Designing a minibinder for an Exiguobacterium protein

The target is an Exiguobacterium protein containing a putative pyridoxamine 5'-phosphate oxidase domain, and the sequence used may represent just one domain. Its binding site is made of helices, loops and part of a strand.

Target sequence: MANKVEHRLSEQQMKALTDLPLVFLITHDQSKSWPITHAISWVYAKDETTIRFAIEADSLLVKTLADHPVFTLIFFADQSTYSLTCTDVAAWETTARLPLKVALYEGQIKEVRDILFYGAAVSDRPRVYKTYDEAAAMQLDQQIQDILKG

Starting binder, 73 residues: GYYEDLKERIAEGERLSREEIRDYAKYYLEQYGDLSPEEIDEIADGLLERVNPNRFSPTLIELAYLKYLRERQ

In silico complex, binder last:
Amino acid sequence: MANKVEHRLSEQQMKALTDLPLVFLITHDQSKSWPITHAISWVYAKDETTIRFAIEADSLLVKTLADHPVFTLIFFADQSTYSLTCTDVAAWETTARLPLKVALYEGQIKEVRDILFYGAAVSDRPRVYKTYDEAAAMQLDQQIQDILKG
Amino acid sequence: GYYEDLKERIAEGERLSREEIRDYAKYYLEQYGDLSPEEIDEIADGLLERVNPNRFSPTLIELAYLKYLRERQ
């Protein structure tokens, strides 16, 4: 198993982050001795060193990131599992009109690691499906994706 | 306040009652300032027809709004 630390995404890792995949966001609430985790999909690799994501503006994560602007993302690519960590996370604003109130973040990648144990490969990555209203959900996803690609 | 408490409970993954979901949805939709009270009631009612209370978030309010707009066109 390769545990080599990289400081930028490969082309395949960037492709894996393009189509709103299921990823796991890990943040630090400094008042706790354990990490805070969420599963999200509104993510985008703007380039090899820049990750963007969106969350609901009313999320408690907004306060967490303001207090400690660091996160790790876990994602699937290349039949493996990777982590990436950003330490200079900043909120950013768009001129695009958004019907949903979202908070937008951009971070610079400090490290990328293959975190899968040796002697194995990921056979399939998890997929999600929409359970409320597929057409509305796809419309919202497209609006958010367009903004993240900006 | 009541709505601040609802926000925190949602963020912590707590289940809201259907009445609380309706209350929060109306509060949320009012913040945009471009919907009539009748439209807000209609969107909130549509949300309640489909919502799983164990998986509620503000995103579902937006989906209800987008569904409403699509059906009006």

The binder's fourth helix supplies much of the starting interface. It meets target E56 on the strand, P99 and L100 in a loop, and a stretch running from Y132 into a helix bearing A136, A137 and L140. None of these binders has been made or assayed, so all structures and effects on binding are predictions. Each candidate is built from, and compared with, the best design so far, called the working design.

1. R50Y with S57K is predicted to impair binding. In the working design, binder R50 lies against target Y132 and hydrogen-bonds to its backbone, while binder S57 hydrogen-bonds to target E56. The candidate cannot be placed reliably on the target. Either bond may be lost, although lysine might seem a natural partner for glutamate. Neither edit is kept.

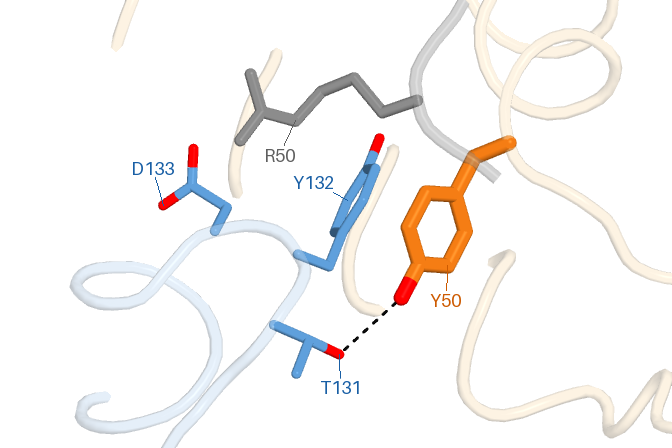
R50Y beside target T131, Y132 and D133, with the old side chain gray, the new one orange and target residues blue. Each close-up shows one of several predicted models, with close polar atoms joined by dashes; the text goes by what most predictions agree on, which may be fewer bonds.

2. With L47V and E62L, computed binding goes down. Binder L47 originally touches target Y132, and binder E62 rests on target P99, L100 and L140 while hydrogen-bonding to the L100 backbone. Valine has less reach than leucine, and a leucine side chain cannot make the glutamate's bond. Either could matter, but the new arrangement is uncertain, and the starting design stays.

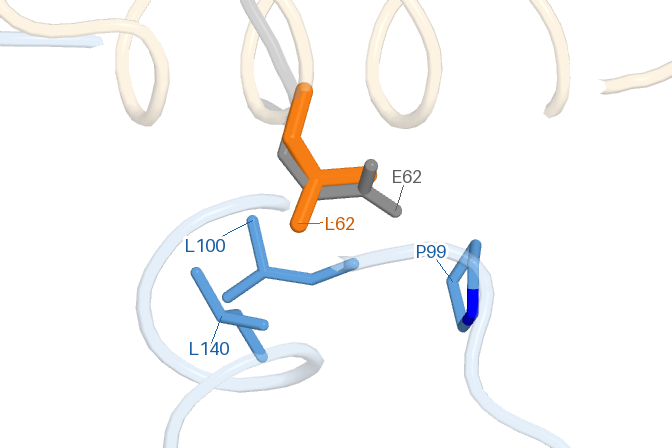
E62L with target P99, L100 and L140.

3. T59F is predicted to be harmful. Binder T59, early in the fourth helix, hydrogen-bonds to target E56 through both backbone and side chain. Phenylalanine removes the hydroxyl and adds a bulky ring, probably spoiling this polar fit, though no dependable model of the complex emerges. Threonine is retained.

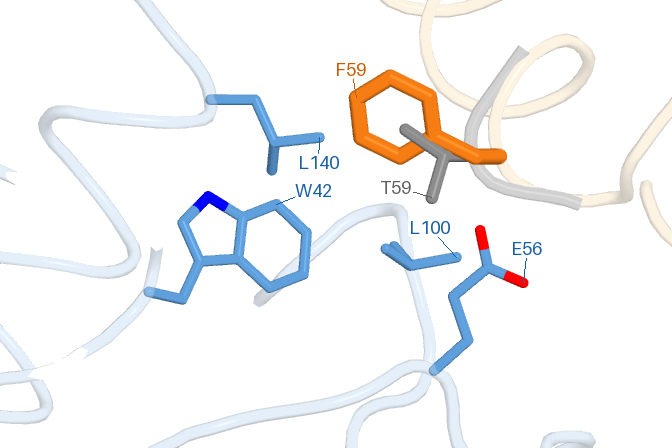
T59F among target W42, E56, L100 and L140.

4. The candidate carrying T59S, L66W and K67R is expected to be a much weaker binder. Before editing, binder T59 bonds to target E56, binder L66 meets target A136 and L140, and binder K67 lies along target D133. Serine keeps a hydroxyl and arginine a positive charge, which makes the large tryptophan a plausible cause. With no trustworthy structure and no edit isolated, that remains a guess. All three are dropped.

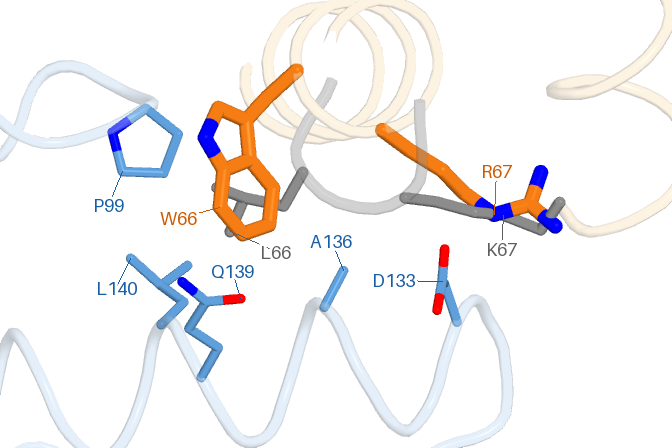
L66W and K67R near target D133, A136, Q139 and L140.

5. E12K, L63F and K67R together send computed binding sharply down. Binder E12 only grazes target L60, and binder K67 contacts target D133, but binder L63 nestles among target Y132, A136, A137 and L140. A rigid ring may not fit that hollow. The candidate's position on the target is unresolved, and it is set aside.

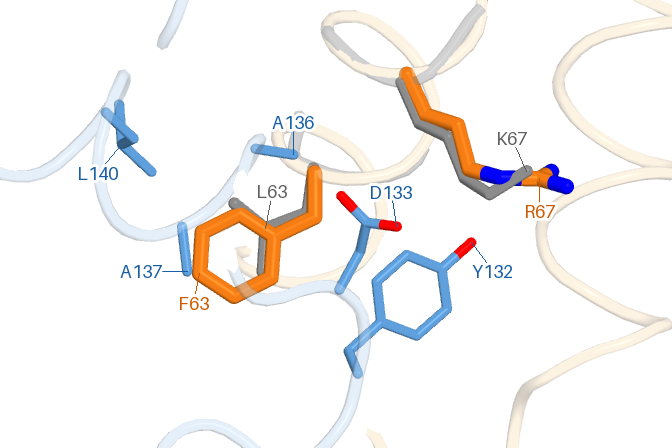
L63F and K67R, overlaid on the working design's pose, with target Y132, D133, A136, A137 and L140.

6. L63W alone is predicted to be very harmful. No reliable bound structure results, but the likely explanation is that tryptophan overfills the space leucine occupies between target Y132 and the adjoining helix. This strengthens the suspicion about phenylalanine in candidate 5. The working design is unchanged.

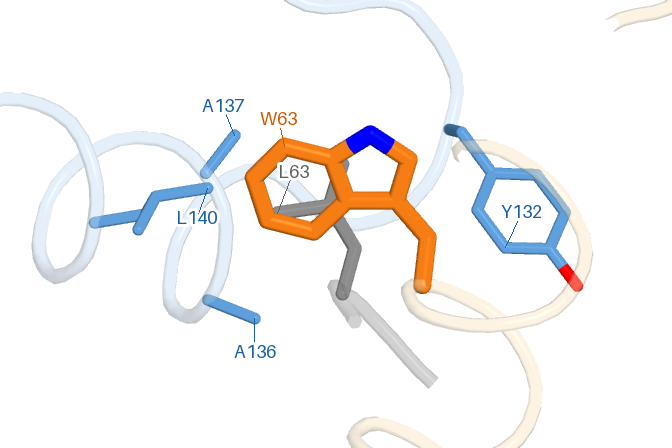
L63W with target Y132, A136, A137 and L140.

7. G46D is predicted to be harmless, leaving computed binding about level. In the binder's third helix, glycine and aspartate alike only brush target Y132, so the added side chain seems to have little to do. The edit is not adopted here.

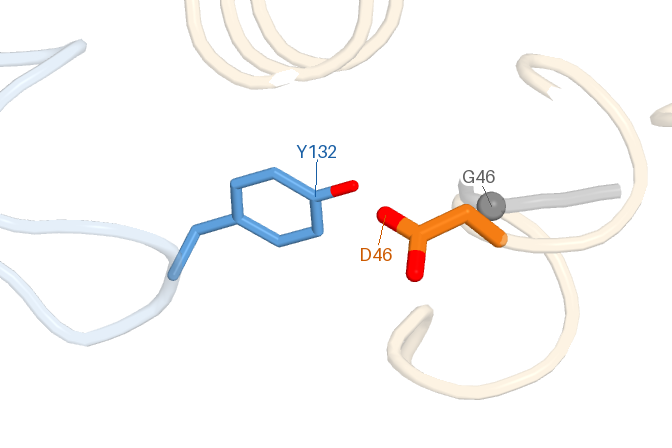
G46D beside target Y132.

8. G46D combined with L63I is predicted to improve binding. Binder D46 now hydrogen-bonds to target Y132, binder I63 keeps leucine's neighbours, and binder R70 gains contact with target A136. Isoleucine has leucine's size but branches differently, which may suit the hollow. Since G46D alone makes little difference, the gain appears to need L63I, either by itself or in partnership. Both edits enter the working design.

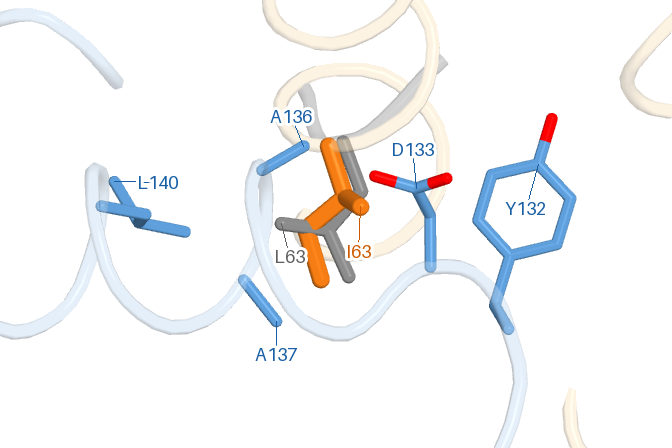
L63I among target Y132, D133, A136, A137 and L140.

9. L47M, E62D and K67G lower computed binding. Binder M47 makes fuller contact with target Y132 than leucine does, but the shorter D62 keeps only target L100, losing P99 and L140. Binder G67 scarcely reaches the target, where lysine lay against Y132 and D133, and the hydrogen bond from binder D46 disappears. These losses probably outweigh the gain, and the edits are discarded.

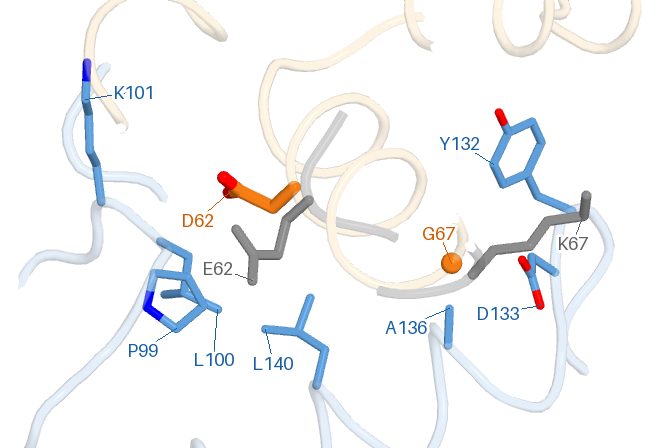
E62D and K67G with target P99, L100, Y132, D133 and L140.

10. E62Y is predicted to be helpful. Tyrosine preserves the contacts with target P99, L100 and L140, reaches L98 and hydrogen-bonds to Q143. Elsewhere, binder Y28 gains a hydrogen bond to target D58. A ring tipped with a hydroxyl seems better matched than glutamate to this nonpolar patch with a polar edge. The edit is carried forward.

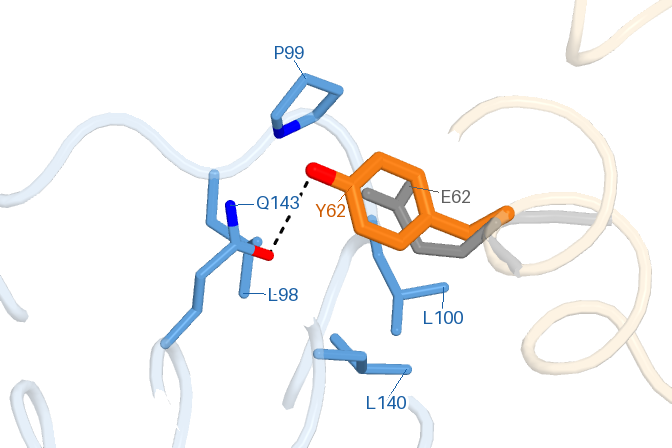
E62Y with target L98, P99, L100, L140 and Q143.

11. L66F is expected to give a weaker binder. Like leucine, phenylalanine touches target A136 and Q139, but it loses L140. Binder Y62 also loses its bond to target Q143, and binder R70 leaves target A136, although binder T59 gains contact with target L100. The ring apparently unsettles its neighbours, so leucine stays.

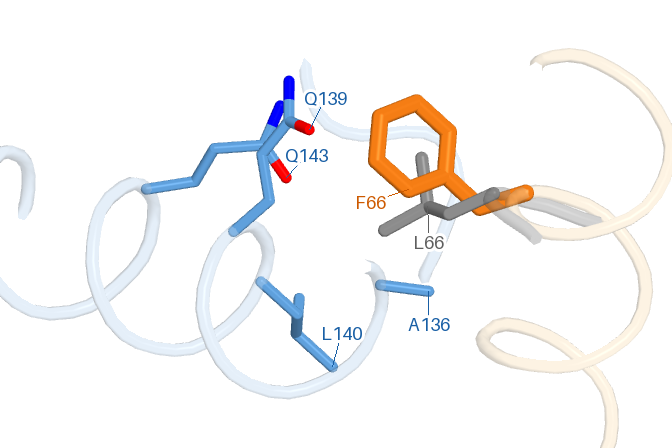
L66F beside target A136, Q139, L140 and Q143.

12. T59F with L66N is predicted to impair binding severely. In the working design, binder T59 touches target W42 and bonds to E56, while binder L66 covers target A136, Q139 and L140. T59F is already unfavorable alone in candidate 3, and a polar asparagine may add the cost of lost hydrophobic packing. The modelled complex is too uncertain to confirm this, and both edits are rejected.

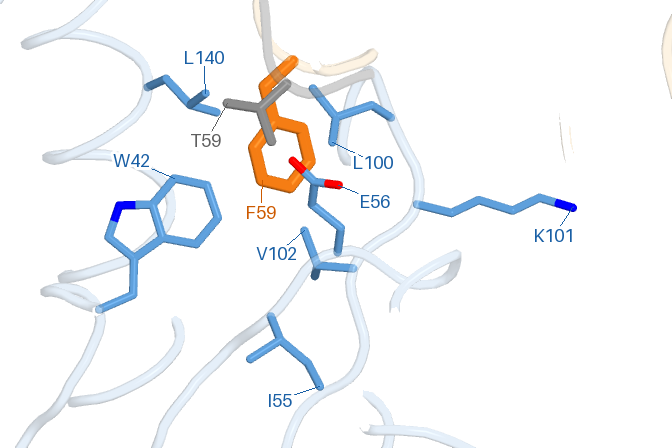
T59F with nearby target residues including W42, E56, L100 and L140.

13. With Y28E, computed binding goes up. This edit in the binder's second helix trades a hydrogen bond to target D58 for a negative charge near that same acidic residue, which would ordinarily be unfavorable. Binder Y62 gains packing against target Q143, while binder T59 loses packing against target E56. The contacts do not readily explain the improvement. E28 joins the working design.

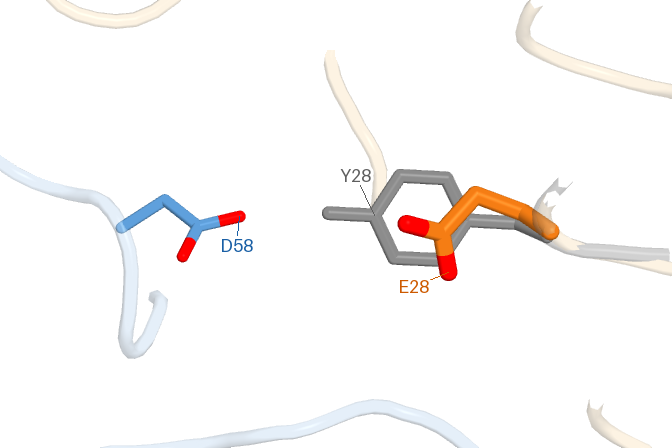
Y28E beside target D58.

14. R15V, P37E and L60I are together predicted to be helpful. Binder positions 15 and 37 make no lasting contact with the target before or after, and binder I60 rests on target Y132 as leucine did. Binder L47 and T59 lose their packing against target Y132 and W42, respectively. No contact accounts for the gain, and no single edit can be credited. All three are kept.

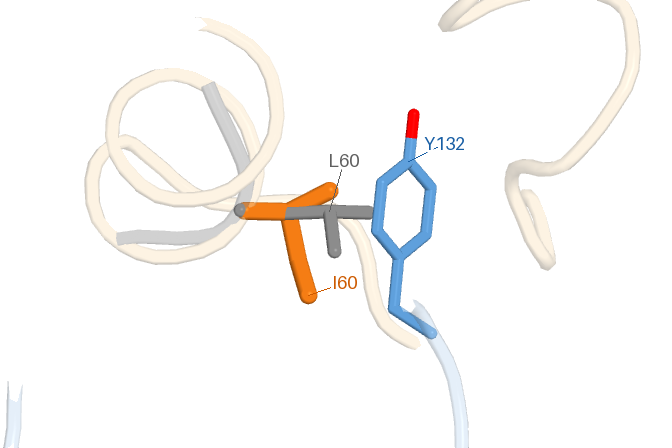
Binder edit L60I beside target Y132.

15. Y3G, N52D and R70P are predicted to weaken binding. Binder positions 3 and 52 have no consistent target partner. Binder R70, however, lies over target A135 and A136 and hydrogen-bonds to Q139, and proline does none of this. Binder D46, L47 and V51 gain contacts with target Y132, while binder A11 and Y62 lose packing against target L60 and Q143. Glycine and proline can also destabilize the helices they enter, so several causes are possible. The working design stands.

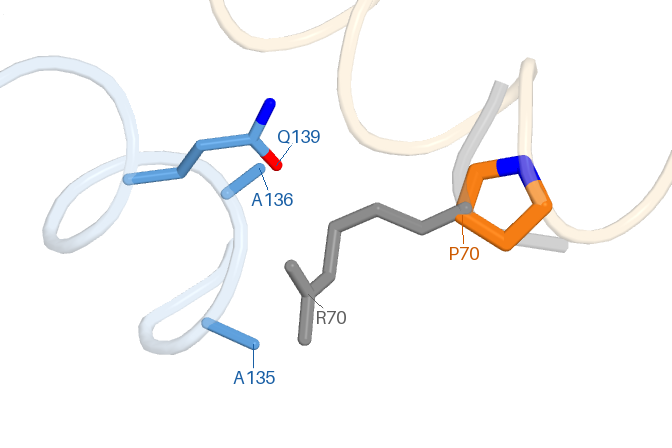
R70P with target A135, A136 and Q139.

16. R50L with I60W brings a large fall in computed binding. Both binder positions still touch target Y132, but binder R70 loses its contact with target A136 and its bond to Q139. Tryptophan may shift the fourth helix, or the loss of arginine at position 50 may matter. Neither edit is retained.

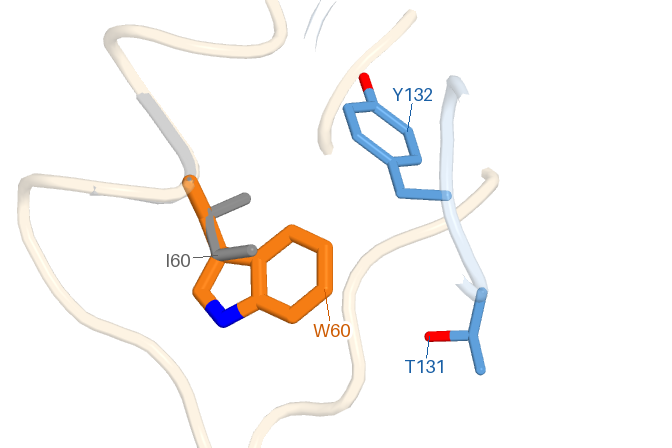
I60W beside target T131 and Y132.

17. Y62K, I63F and K67D are expected to produce a far weaker binder. The candidate has no dependable placement, so any explanation rests on the old contacts. Lysine removes the ring spanning target L98, P99, L100, L140 and Q143, phenylalanine may crowd the hollow beside target Y132, and aspartate could repel target D133. The edits are dropped.

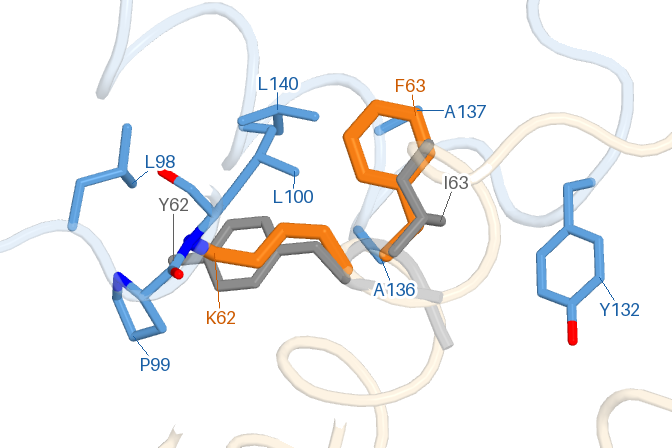
I63F and Y62K, overlaid on the working design's pose, with target L98, P99, L100, Y132, A136, A137 and L140.

The best design overall is candidate 14, which carries R15V, Y28E, P37E, G46D, L60I, E62Y and L63I. It is predicted to bind far better than the starting design, and its interface is modelled with confidence.

Final sequence: GYYEDLKERIAEGEVLSREEIRDYAKYELEQYGDLSEEEIDEIADDLLERVNPNRFSPTIIYIAYLKYLRERQ

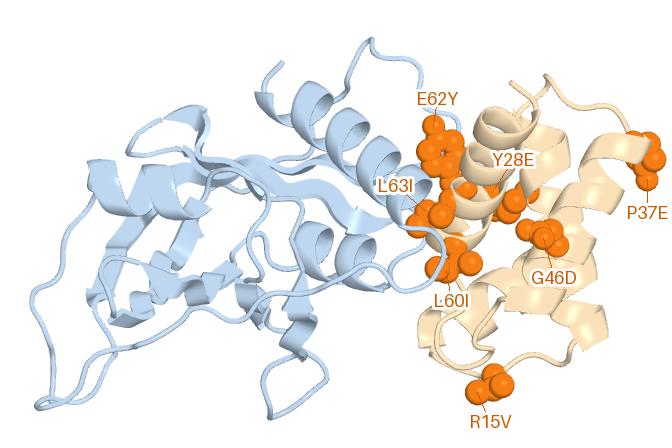
The final complex, with the target pale blue, the binder pale orange and side chains that differ from the start as orange spheres.

For this target, the predictions favor a binder whose fourth helix presents medium-sized aliphatic side chains: I60 against target Y132, I63 among target Y132, A136, A137 and L140, and L66 against target A136, Q139 and L140. Binder position 62 favors tyrosine, which bridges the target's L98 to L100 loop and Q143. Small hydroxyl residues, binder S57 and T59, hold target E56, while long basic ones, binder K7, R50, K67 and R70, meet target D58, Y132, D133 and Q139, respectively. Glutamate is preferred to tyrosine at binder position 28, for reasons that remain unclear.

The predictions disfavor aromatic rings at binder positions 59, 63 and 66, each supported by a single edit. Less certainly, because those edits come in groups, they also argue against tryptophan at 60, a shortened side chain at 62, glycine or aspartate at 67, and proline at 70.